# Interface variants of a nanobody against a Nocardia EthD domain-containing protein

The starting design was a 120-residue nanobody (VHH) that sat across helix, strand and loop residues of its target, an EthD domain-containing protein from Nocardia. All structures and binding effects described here were computed rather than measured.

Target sequence: MHLIVFSSPRAGMDEEYNTWYTEVHIPDMLEIPGVKSCTRLRAQPVGGQPPEFAYQADYDIDGDAGAVLKEIKDRSTDGRIRLSPSIDPAAMKVTVWESL

Starting design: QVQLVESGGGLVQAGGSLRLSCAASGFDNFNDRIAWFRRAPGKEREFVAYITVWFGYTEYTDSVKGRFTISRDHAKNTVSLQMNSLRPEDTAVYYCAKNEDPNSDDYGYWGQGTRVTVSA

Folding the sequences together gives this model.
């Protein structure tokens, strides 16, 4: 099962955002039981159109996705998942995917 | 169904504090945002702050930064707005709202509002 998070930095904050994402956020997410790995991708324009989101994080989830989602909510609330002012919260989308 | 019910409004002197609450239920999407808007007499409704429900990211309009704090309590299904250092220009009806589309500022669900009056 995959949790795919699309997001973008605030204008001019790509370096801070990517450093935080790789060095802080992904390690915090990987502490959650069932989060196996994360692959990060940068969007590439197709047909010259700017992408809706600049970046993607694909988390490979093993086990109960509902339990993982609950842990994300709890850890975001209590600070075990550390947030960054460099992310644009209006340009963020969380999606869940089942393996076929 | 989405339900949004505001409370905590009242009369307060300038420099004082109030805490507004929004009882917010009927949704459980990772992309949900809860916002506070306000409408002063004779003016259009304006954005005050929002919080993303699952991750807790926040955004504030410039005039309230450093004075207002939005927070969420998942156990109580509430989103709160702590308003400190209140000014007469903060006088308004405050509305709790939920986004309809996670990728836009379109708010499709609104509470009834709670009145805040800040006296000199």
């Amino acid at each position: 099962m995959h949790l795919i998070v699309f997001s973008s930095p605030r204008a001019g904050m790509d370096e801070e955002y990517n450093t935080w994402y790789t060095e802080v956020h992904i390690p915090d997410m990987l502490e959650i039981p069932g989060v196996k790995s994360c692959t990060r991708l940068r969007a590439q324009p197709v047909g010259g159109q700017p992408p809706e989101f600049a970046y993607q994080a694909d988390y490979d989830i093993d086990g109960d996705a509902g339990a993982v989602l609950k842990e994300i909510k709890d850890r975001s609330t209590d600070g075990r998942i550390r947030l960054s002012p460099s992310i644009d919260p209006a340009a963020m989308k969380v999606t869940v995917w089942e393996s076929l | 169904q989405v339900q949004l019910v505001e409370s905590g409004g009242g009369l307060v002197q300038a420099g004082g504090s109030l805490r507004l609450s929004c009882a917010a239920s009927g949704f459980d999407n990772f992309n949900d945002r809860i916002a506070w808007f306000r409408r002063a007499p004779g003016k259009e409704r304006e954005f005050v702050a929002y919080i993303t429900v699952w991750f807790g990211y926040t955004e504030y309009t410039d005039s309230v930064k450093g004075r207002f704090t939005i927070s969420r309590d998942h156990a109580k299904n509430t989103v709160s707005l702590q308003m400190n250092s209140l000014r007469p220009e903060d006088t308004a009806v405050y509305y709790c709202a939920k986004n309809e589309d996670p990728n836009s500022d379109d708010y499709g669900y609104w509470g009834q509002g709670t009145r805040v009056t800040v006296s000199a």

Numbering is sequential along each chain, not by an antibody scheme. In the binder's CDR1, Phe30 lay against target Leu69, Val94 and Val96, with Asn31 beside it on the target strand. CDR2 spread Tyr50, Trp54, Phe55 and Tyr57 from the helix bearing target Lys73 to the loop bearing target Pro89. Binder Asp28 and Glu59 formed salt bridges with target Lys73 and Arg10, respectively, and the framework and CDR3 added further contacts. Each variant was made from the best design so far, called the template.

## p.Asn31Phe

With p.Asn31Phe, the binder's predicted hold on the target loosened greatly. Asn31 had rested against target Lys93 and hydrogen-bonded to the backbone of target Val94. The variant could not be placed reliably, perhaps because a phenyl ring adds bulk and cannot form that bond.

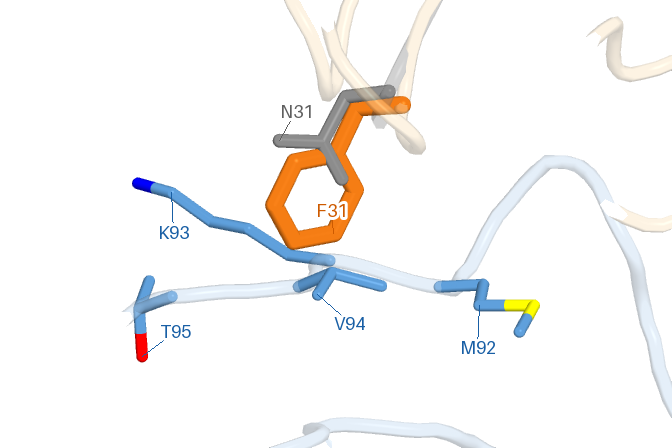
The p.Asn31Phe variant is overlaid on the template pose near target Met92 to Thr95, with the old side chain gray, the new one orange and target residues blue. The close-ups each come from a single predicted structure, whose polar contacts are dashed; the text goes by what most predictions agree on, which may be fewer bonds.

## p.Asn31Phe/p.Phe55Leu

Judged against the template, p.Asn31Phe/p.Phe55Leu conferred greatly diminished predicted binding. Binder Phe55 had contacted target Ile72, Met92 and Val94. No dependable pose emerged, but since p.Asn31Phe alone had done likewise, the result said little about the leucine.

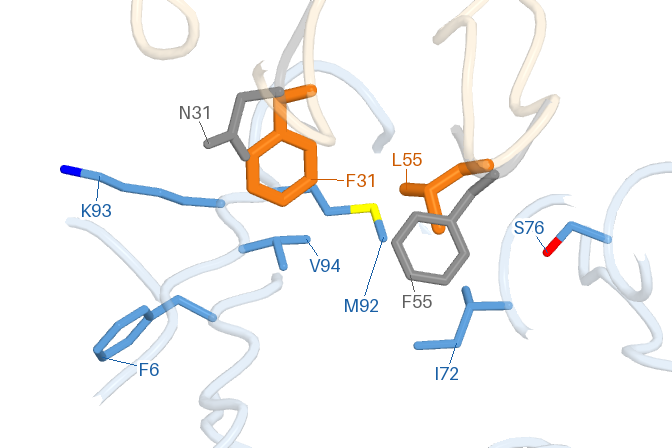
The p.Asn31Phe/p.Phe55Leu variant is overlaid on the template pose near target Ile72, Met92, Lys93 and Val94.

## p.Gly56Phe

The computed outcome of p.Gly56Phe was a loss of binding. Gly56, in CDR2, had only grazed target Leu83, and the variant's placement was uncertain. The loop may have lacked room for a ring or relied on glycine's backbone freedom.

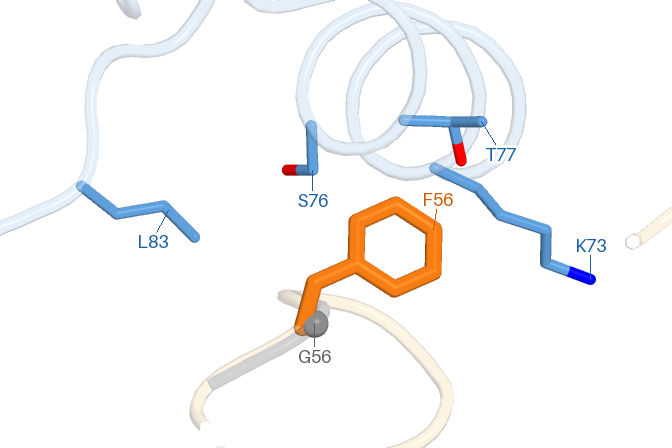
The p.Gly56Phe variant is overlaid on the template pose near target Ser76, Thr77 and Leu83.

## p.Tyr57Arg/p.Glu59Gln

With p.Tyr57Arg/p.Glu59Gln, the modelled hold weakened sharply. Binder Tyr57 had nestled among target Leu83, Ile87, Pro89 and Met92, while Glu59 paired with target Arg10. No credible pose remained. Placing a charge in a hydrophobic patch and neutralizing a salt bridge could each have contributed.

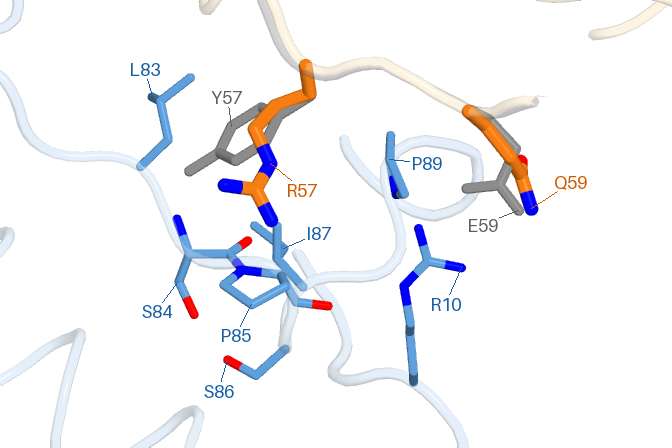
The p.Tyr57Arg/p.Glu59Gln variant is overlaid on the template pose near target Arg10, Leu83, Ile87 and Pro89.

## p.Asn31Trp

Relative to the template, p.Asn31Trp conferred much poorer predicted binding. Like phenylalanine, tryptophan left the binder without a reliable pose, suggesting that the site beside the target Val94 backbone suited a small amide better than a large ring.

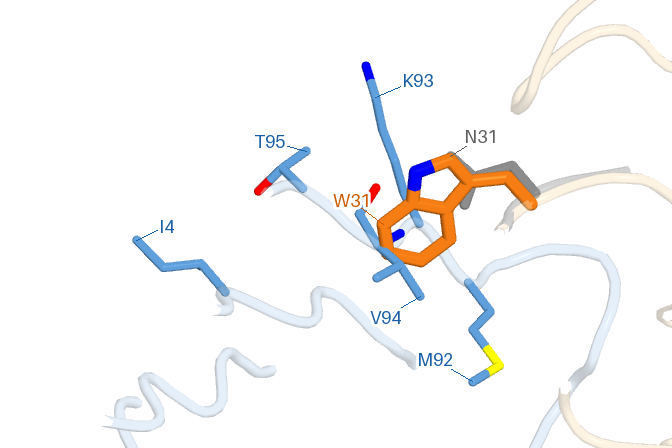
The p.Asn31Trp variant is overlaid on the template pose near target Ile4 and Met92 to Thr95.

## p.Phe30Ile/p.Pro102Met

The outcome of p.Phe30Ile/p.Pro102Met was a large predicted gain in binding, and this variant became the template. Ile30 kept only target Val94 of the phenylalanine's partners, and binder Asn31 now also packed against that valine. In CDR3, Met102 reached target Ala90, whereas proline had made no lasting contact. A better seating of CDR1 or methionine's flexible reach may have helped, but the two edits were not separated.

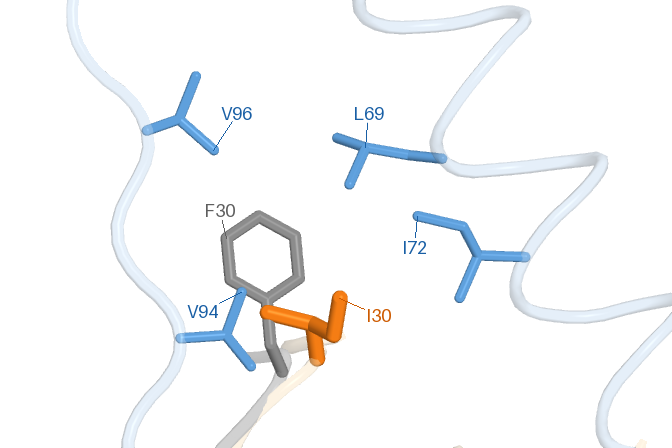
The p.Phe30Ile edit is shown with target Leu69, Ile72, Val94 and Val96.

## p.Asp101Tyr

With p.Asp101Tyr, the predicted hold was essentially unchanged, and the edit was not kept. Neither side chain at this CDR3 position engaged the target steadily, which probably explained the tolerance.

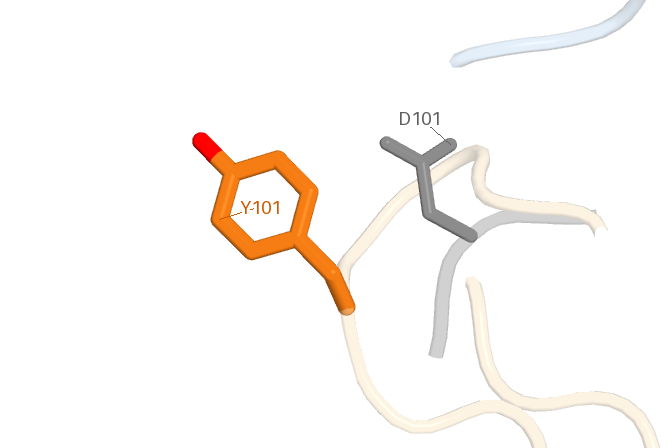
The p.Asp101Tyr edit is shown with the template overlaid on the new pose and no target residue close enough to draw.

## p.Arg33Ser/p.Glu59Ile

Compared with the template, p.Arg33Ser/p.Glu59Ile conferred far weaker computed binding. Arg33, in CDR1, had hydrogen-bonded to the backbone of target Pro89 and Met92; serine made no stable contact. Ile59 met target Pro89 and removed a like charge near target Asp88, but gave up the salt bridge to target Arg10. Binder Asp28 also lost its salt bridge, and Tyr50 its hydrogen bond. The lost polar contacts apparently outweighed any relief of repulsion.

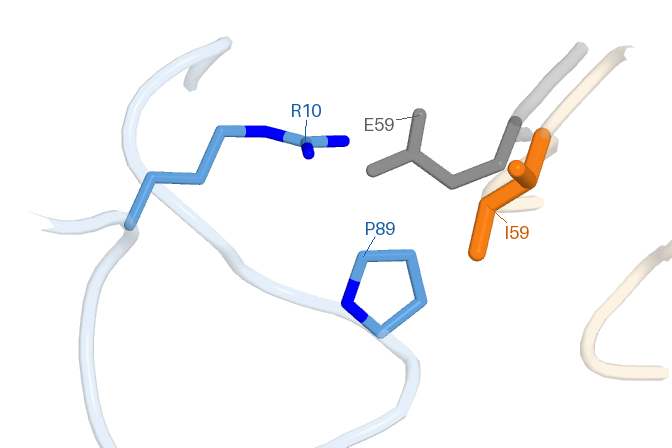
The p.Glu59Ile edit is shown with target Arg10 and Pro89.

## p.Tyr50Asn

The outcome of p.Tyr50Asn was no real change in predicted binding, and the template stood. Tyr50 had leaned on target Pro89 and hydrogen-bonded to the backbone of target Ala90. Asparagine did neither, while binder Tyr57 gained contact with target Ser84. The ring at position 50 thus seemed dispensable.

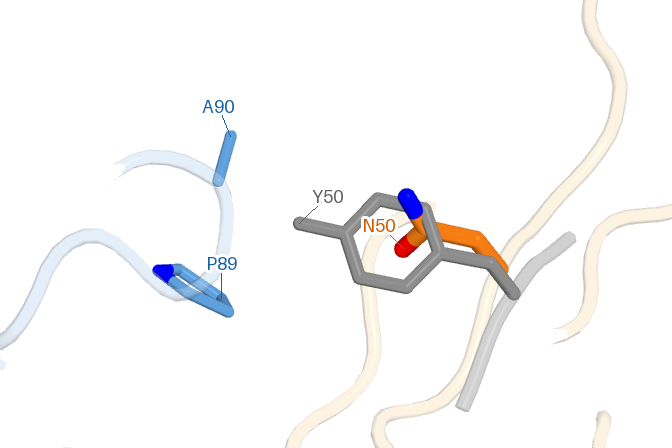
The p.Tyr50Asn edit is shown with target Pro89 and Ala90.

## p.Phe55Leu

With p.Phe55Leu, the modelled hold tightened, and the edit was carried forward. Phe55 had pressed against target Ile72 and Met92, whereas leucine only brushed these and target Ser76 and Leu83. However, binder Ile30 now reached target Leu69 and Ile72, and binder Asn103 hydrogen-bonded to target Glu52. The smaller side chain may have let the other loops settle closer.

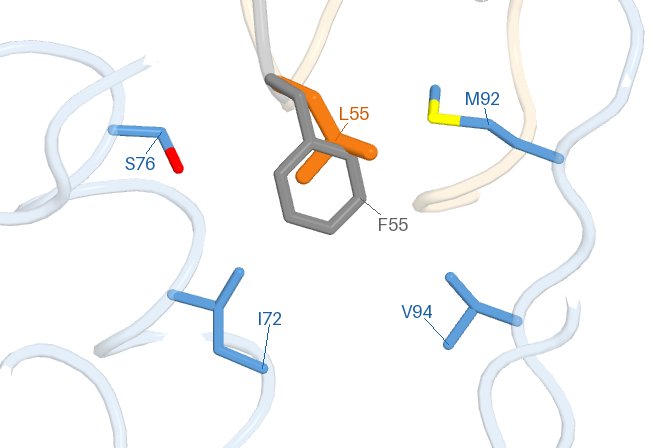
The p.Phe55Leu edit is shown with target Ile72, Ser76, Met92 and Val94.

## p.Tyr57Val/p.Asn103Trp

Judged against the template, p.Tyr57Val/p.Asn103Trp conferred severely diminished predicted binding. The edits took the Tyr57 ring from its hydrophobic patch and replaced the amide bonded to target Glu52, leaving no trustworthy pose. Valine was probably too short for the patch, although tryptophan's bulk may also have mattered.

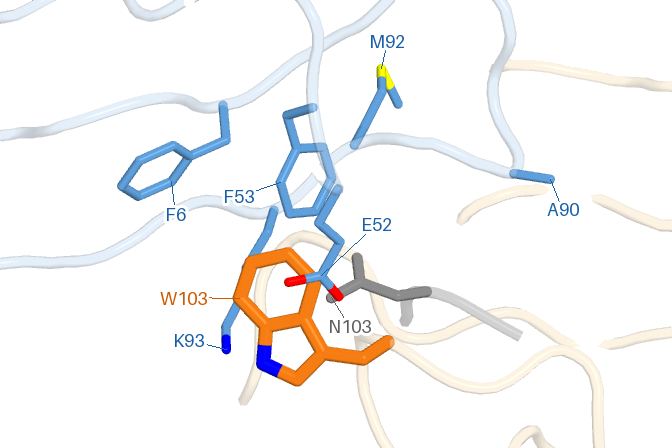
The p.Asn103Trp edit is overlaid on the template pose near target Glu52, Phe53 and Lys93.

## p.Tyr50Thr

The computed outcome of p.Tyr50Thr was a gain in binding, and the edit joined the template. Threonine kept contact with target Pro89 without the hydrogen bond to target Ala90. Binder Arg33 and Thr52 gained packing against target Ala90 and Pro89, respectively, and binder Tyr57 exchanged target Pro89 for Trp20. Unlike asparagine, the compact, branched threonine seemed to free space while still supporting the target loop.

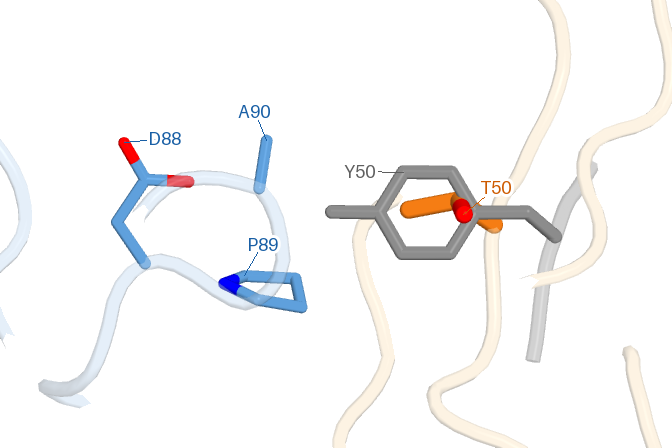
The p.Tyr50Thr edit is shown with target Asp88, Pro89 and Ala90.

## p.Thr52Gly/p.Met102Ala

With p.Thr52Gly/p.Met102Ala, the predicted hold loosened greatly. Glycine lost the threonine's contact with target Pro89. Binder Met102 by now lay against target Lys93, as did its alanine replacement. Lost packing or a more mobile CDR2 could have been responsible, but a cost from shortening residue 102 was not excluded.

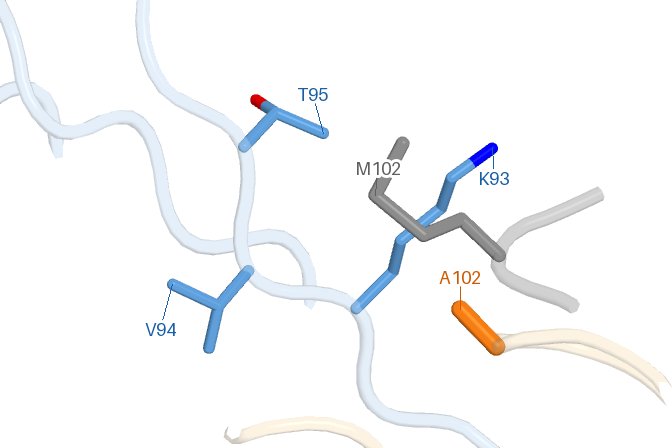
The p.Met102Ala edit is shown with target Lys93, Val94 and Thr95.

## p.Trp54Gln

Relative to the template, p.Trp54Gln conferred much weaker modelled binding. The indole had spanned Leu69 and Lys73 on the target helix; glutamine retained only Lys73. Binder Asn31 lost its hydrogen bond to target Val94, and framework His74 its contact with target Lys73. New contacts from binder Ile30, Asn31 and Asn103 did not compensate, suggesting that the helix favored a broad nonpolar partner.

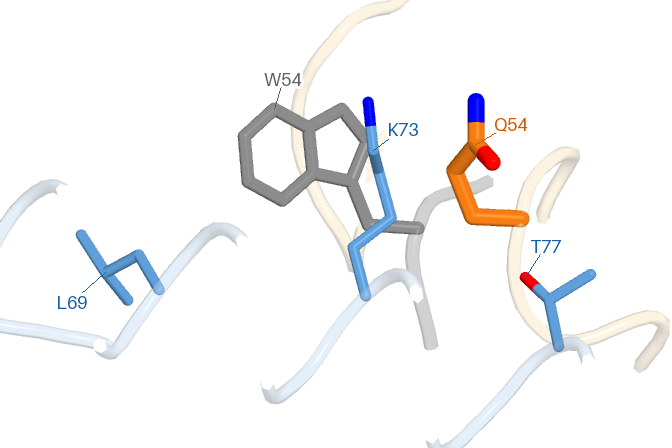
The p.Trp54Gln edit is shown with target Leu69, Lys73 and Thr77.

## p.Arg33Thr/p.Tyr57Leu

The outcome of p.Arg33Thr/p.Tyr57Leu was a large predicted loss of binding. The binder adopted a different pose, in which Thr33 lacked the arginine's contact with target Ala90. Leu57 met target Leu69 instead of the tyrosine's partners, target Trp20, Leu83, Ile87 and Met92. One or both original residues presumably helped set the binder's orientation.

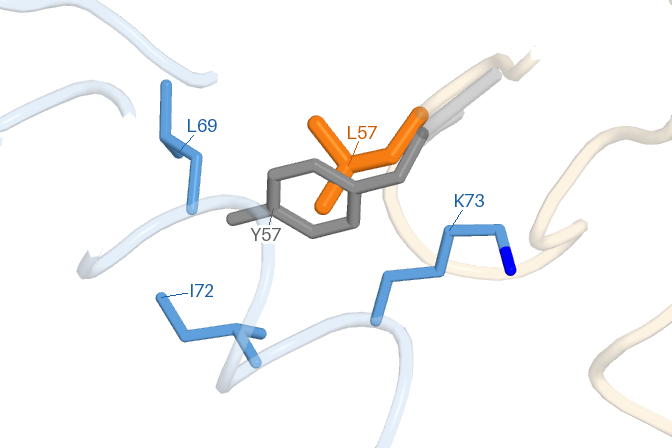
The p.Tyr57Leu edit is shown near target Leu69, Ile72 and Lys73, with the template overlaid on the new pose.

## p.Tyr57Leu

With p.Tyr57Leu alone, the computed hold slackened drastically. The binder could not be placed with confidence even with Arg33 intact. Hydrophobicity alone therefore appeared insufficient for the patch around target Trp20 and Ile87.

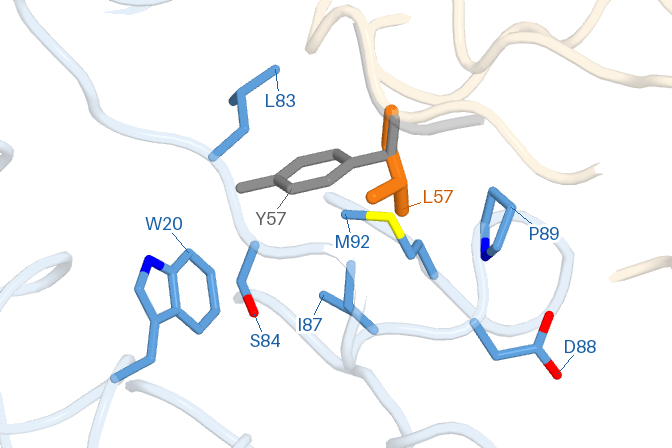
The p.Tyr57Leu variant is overlaid on the template pose near target Trp20, Leu83, Ile87 and Met92.

## p.Asn103Ser

Compared with the template, p.Asn103Ser conferred no appreciable change in predicted binding and was not retained. In this template, binder Asn103 merely skimmed target Lys93, so little was probably lost when serine made no persistent contact.

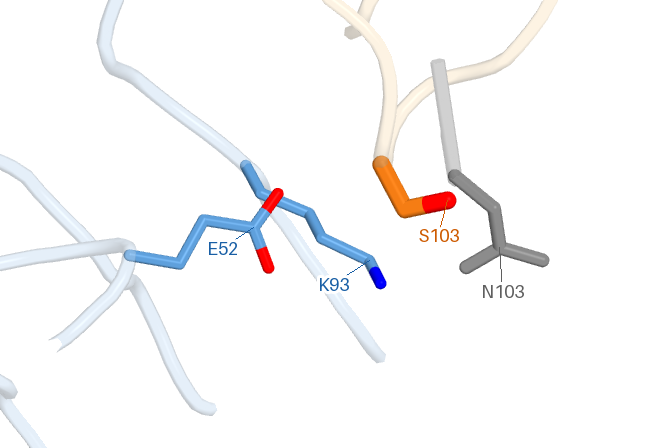
The p.Asn103Ser edit is shown with target Glu52 and Lys93.

## p.Ile30Leu

The modelled outcome of p.Ile30Leu was a large loss of binding. Leucine kept target Leu69 and Val94 but missed target Ile72, and framework His74 no longer packed against target Thr77. Because the two side chains are isomers, the result pointed to branching and fit rather than size.

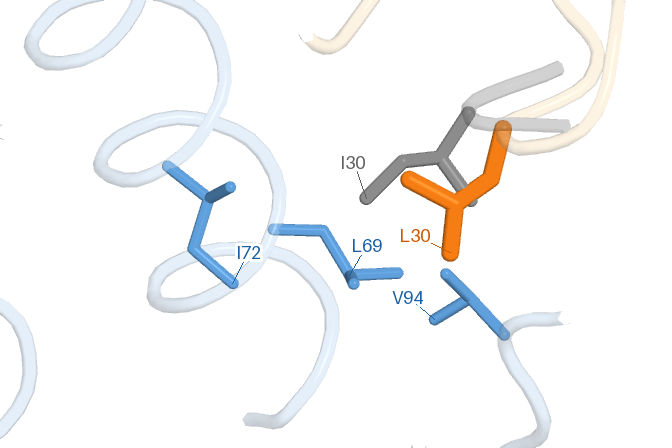
The p.Ile30Leu edit is shown with target Leu69, Ile72 and Val94.

## p.Tyr57His

With p.Tyr57His, the predicted hold weakened sharply. No reliable pose was obtained. Histidine is aromatic, but its smaller, more polar ring probably could not fill the tyrosine's place among target Trp20, Leu83, Ile87 and Met92.

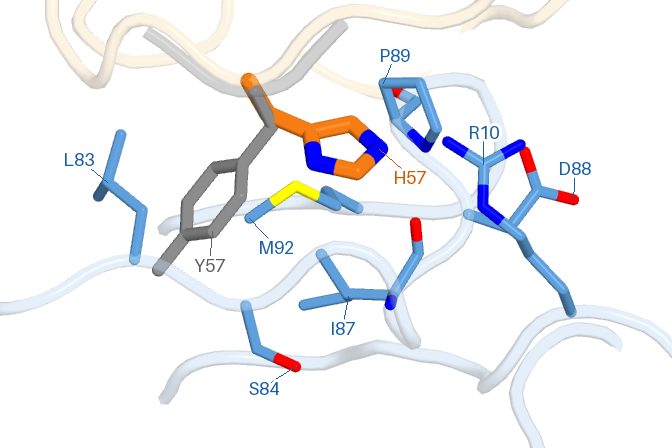
The p.Tyr57His variant is overlaid on the template pose near target Leu83, Ile87, Pro89 and Met92.

## The final design: p.Phe30Ile/p.Tyr50Thr/p.Phe55Leu/p.Pro102Met

The best design carried these four edits. Its predicted binding was far better than that of the starting design, and its interface was modelled with confidence.

Final design: QVQLVESGGGLVQAGGSLRLSCAASGFDNINDRIAWFRRAPGKEREFVATITVWLGYTEYTDSVKGRFTISRDHAKNTVSLQMNSLRPEDTAVYYCAKNEDMNSDDYGYWGQGTRVTVSA

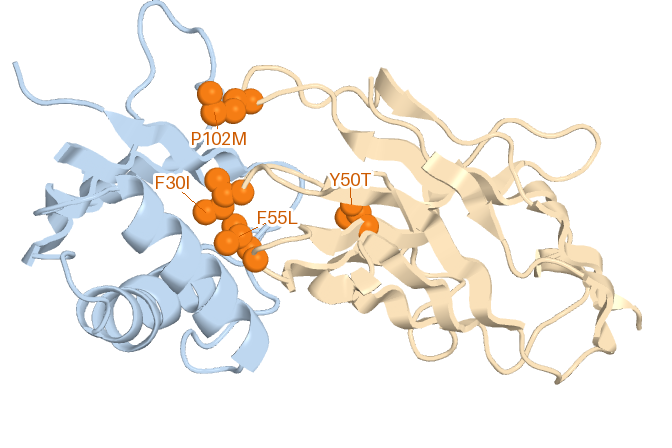
The final complex is shown with the target pale blue, the binder pale orange and the side chains that differ from the start as orange spheres.

## What the predictions favored

The predictions favored a binder with two aromatic anchors: Tyr57 against target Trp20, Leu83, Ile87 and Met92, and Trp54 across target Leu69 and Lys73. Around these, they preferred smaller side chains to rings: β-branched Ile30 against target Leu69, Ile72 and Val94, Thr50 against target Pro89, and leucine at binder position 55. The small amide of binder Asn31 suited the backbone of target Val94.

The favored interface also paired binder Glu59 with target Arg10, and set binder Arg33, Thr52 and Met102 against target Ala90, Pro89 and Lys93, respectively, although these positions were edited only in combination. Binder positions 101 and 103 tolerated the single edits tried.

The models disfavored bulky rings at binder positions 31 and 56, leucine at 30, glutamine at 54, and every replacement tried for Tyr57.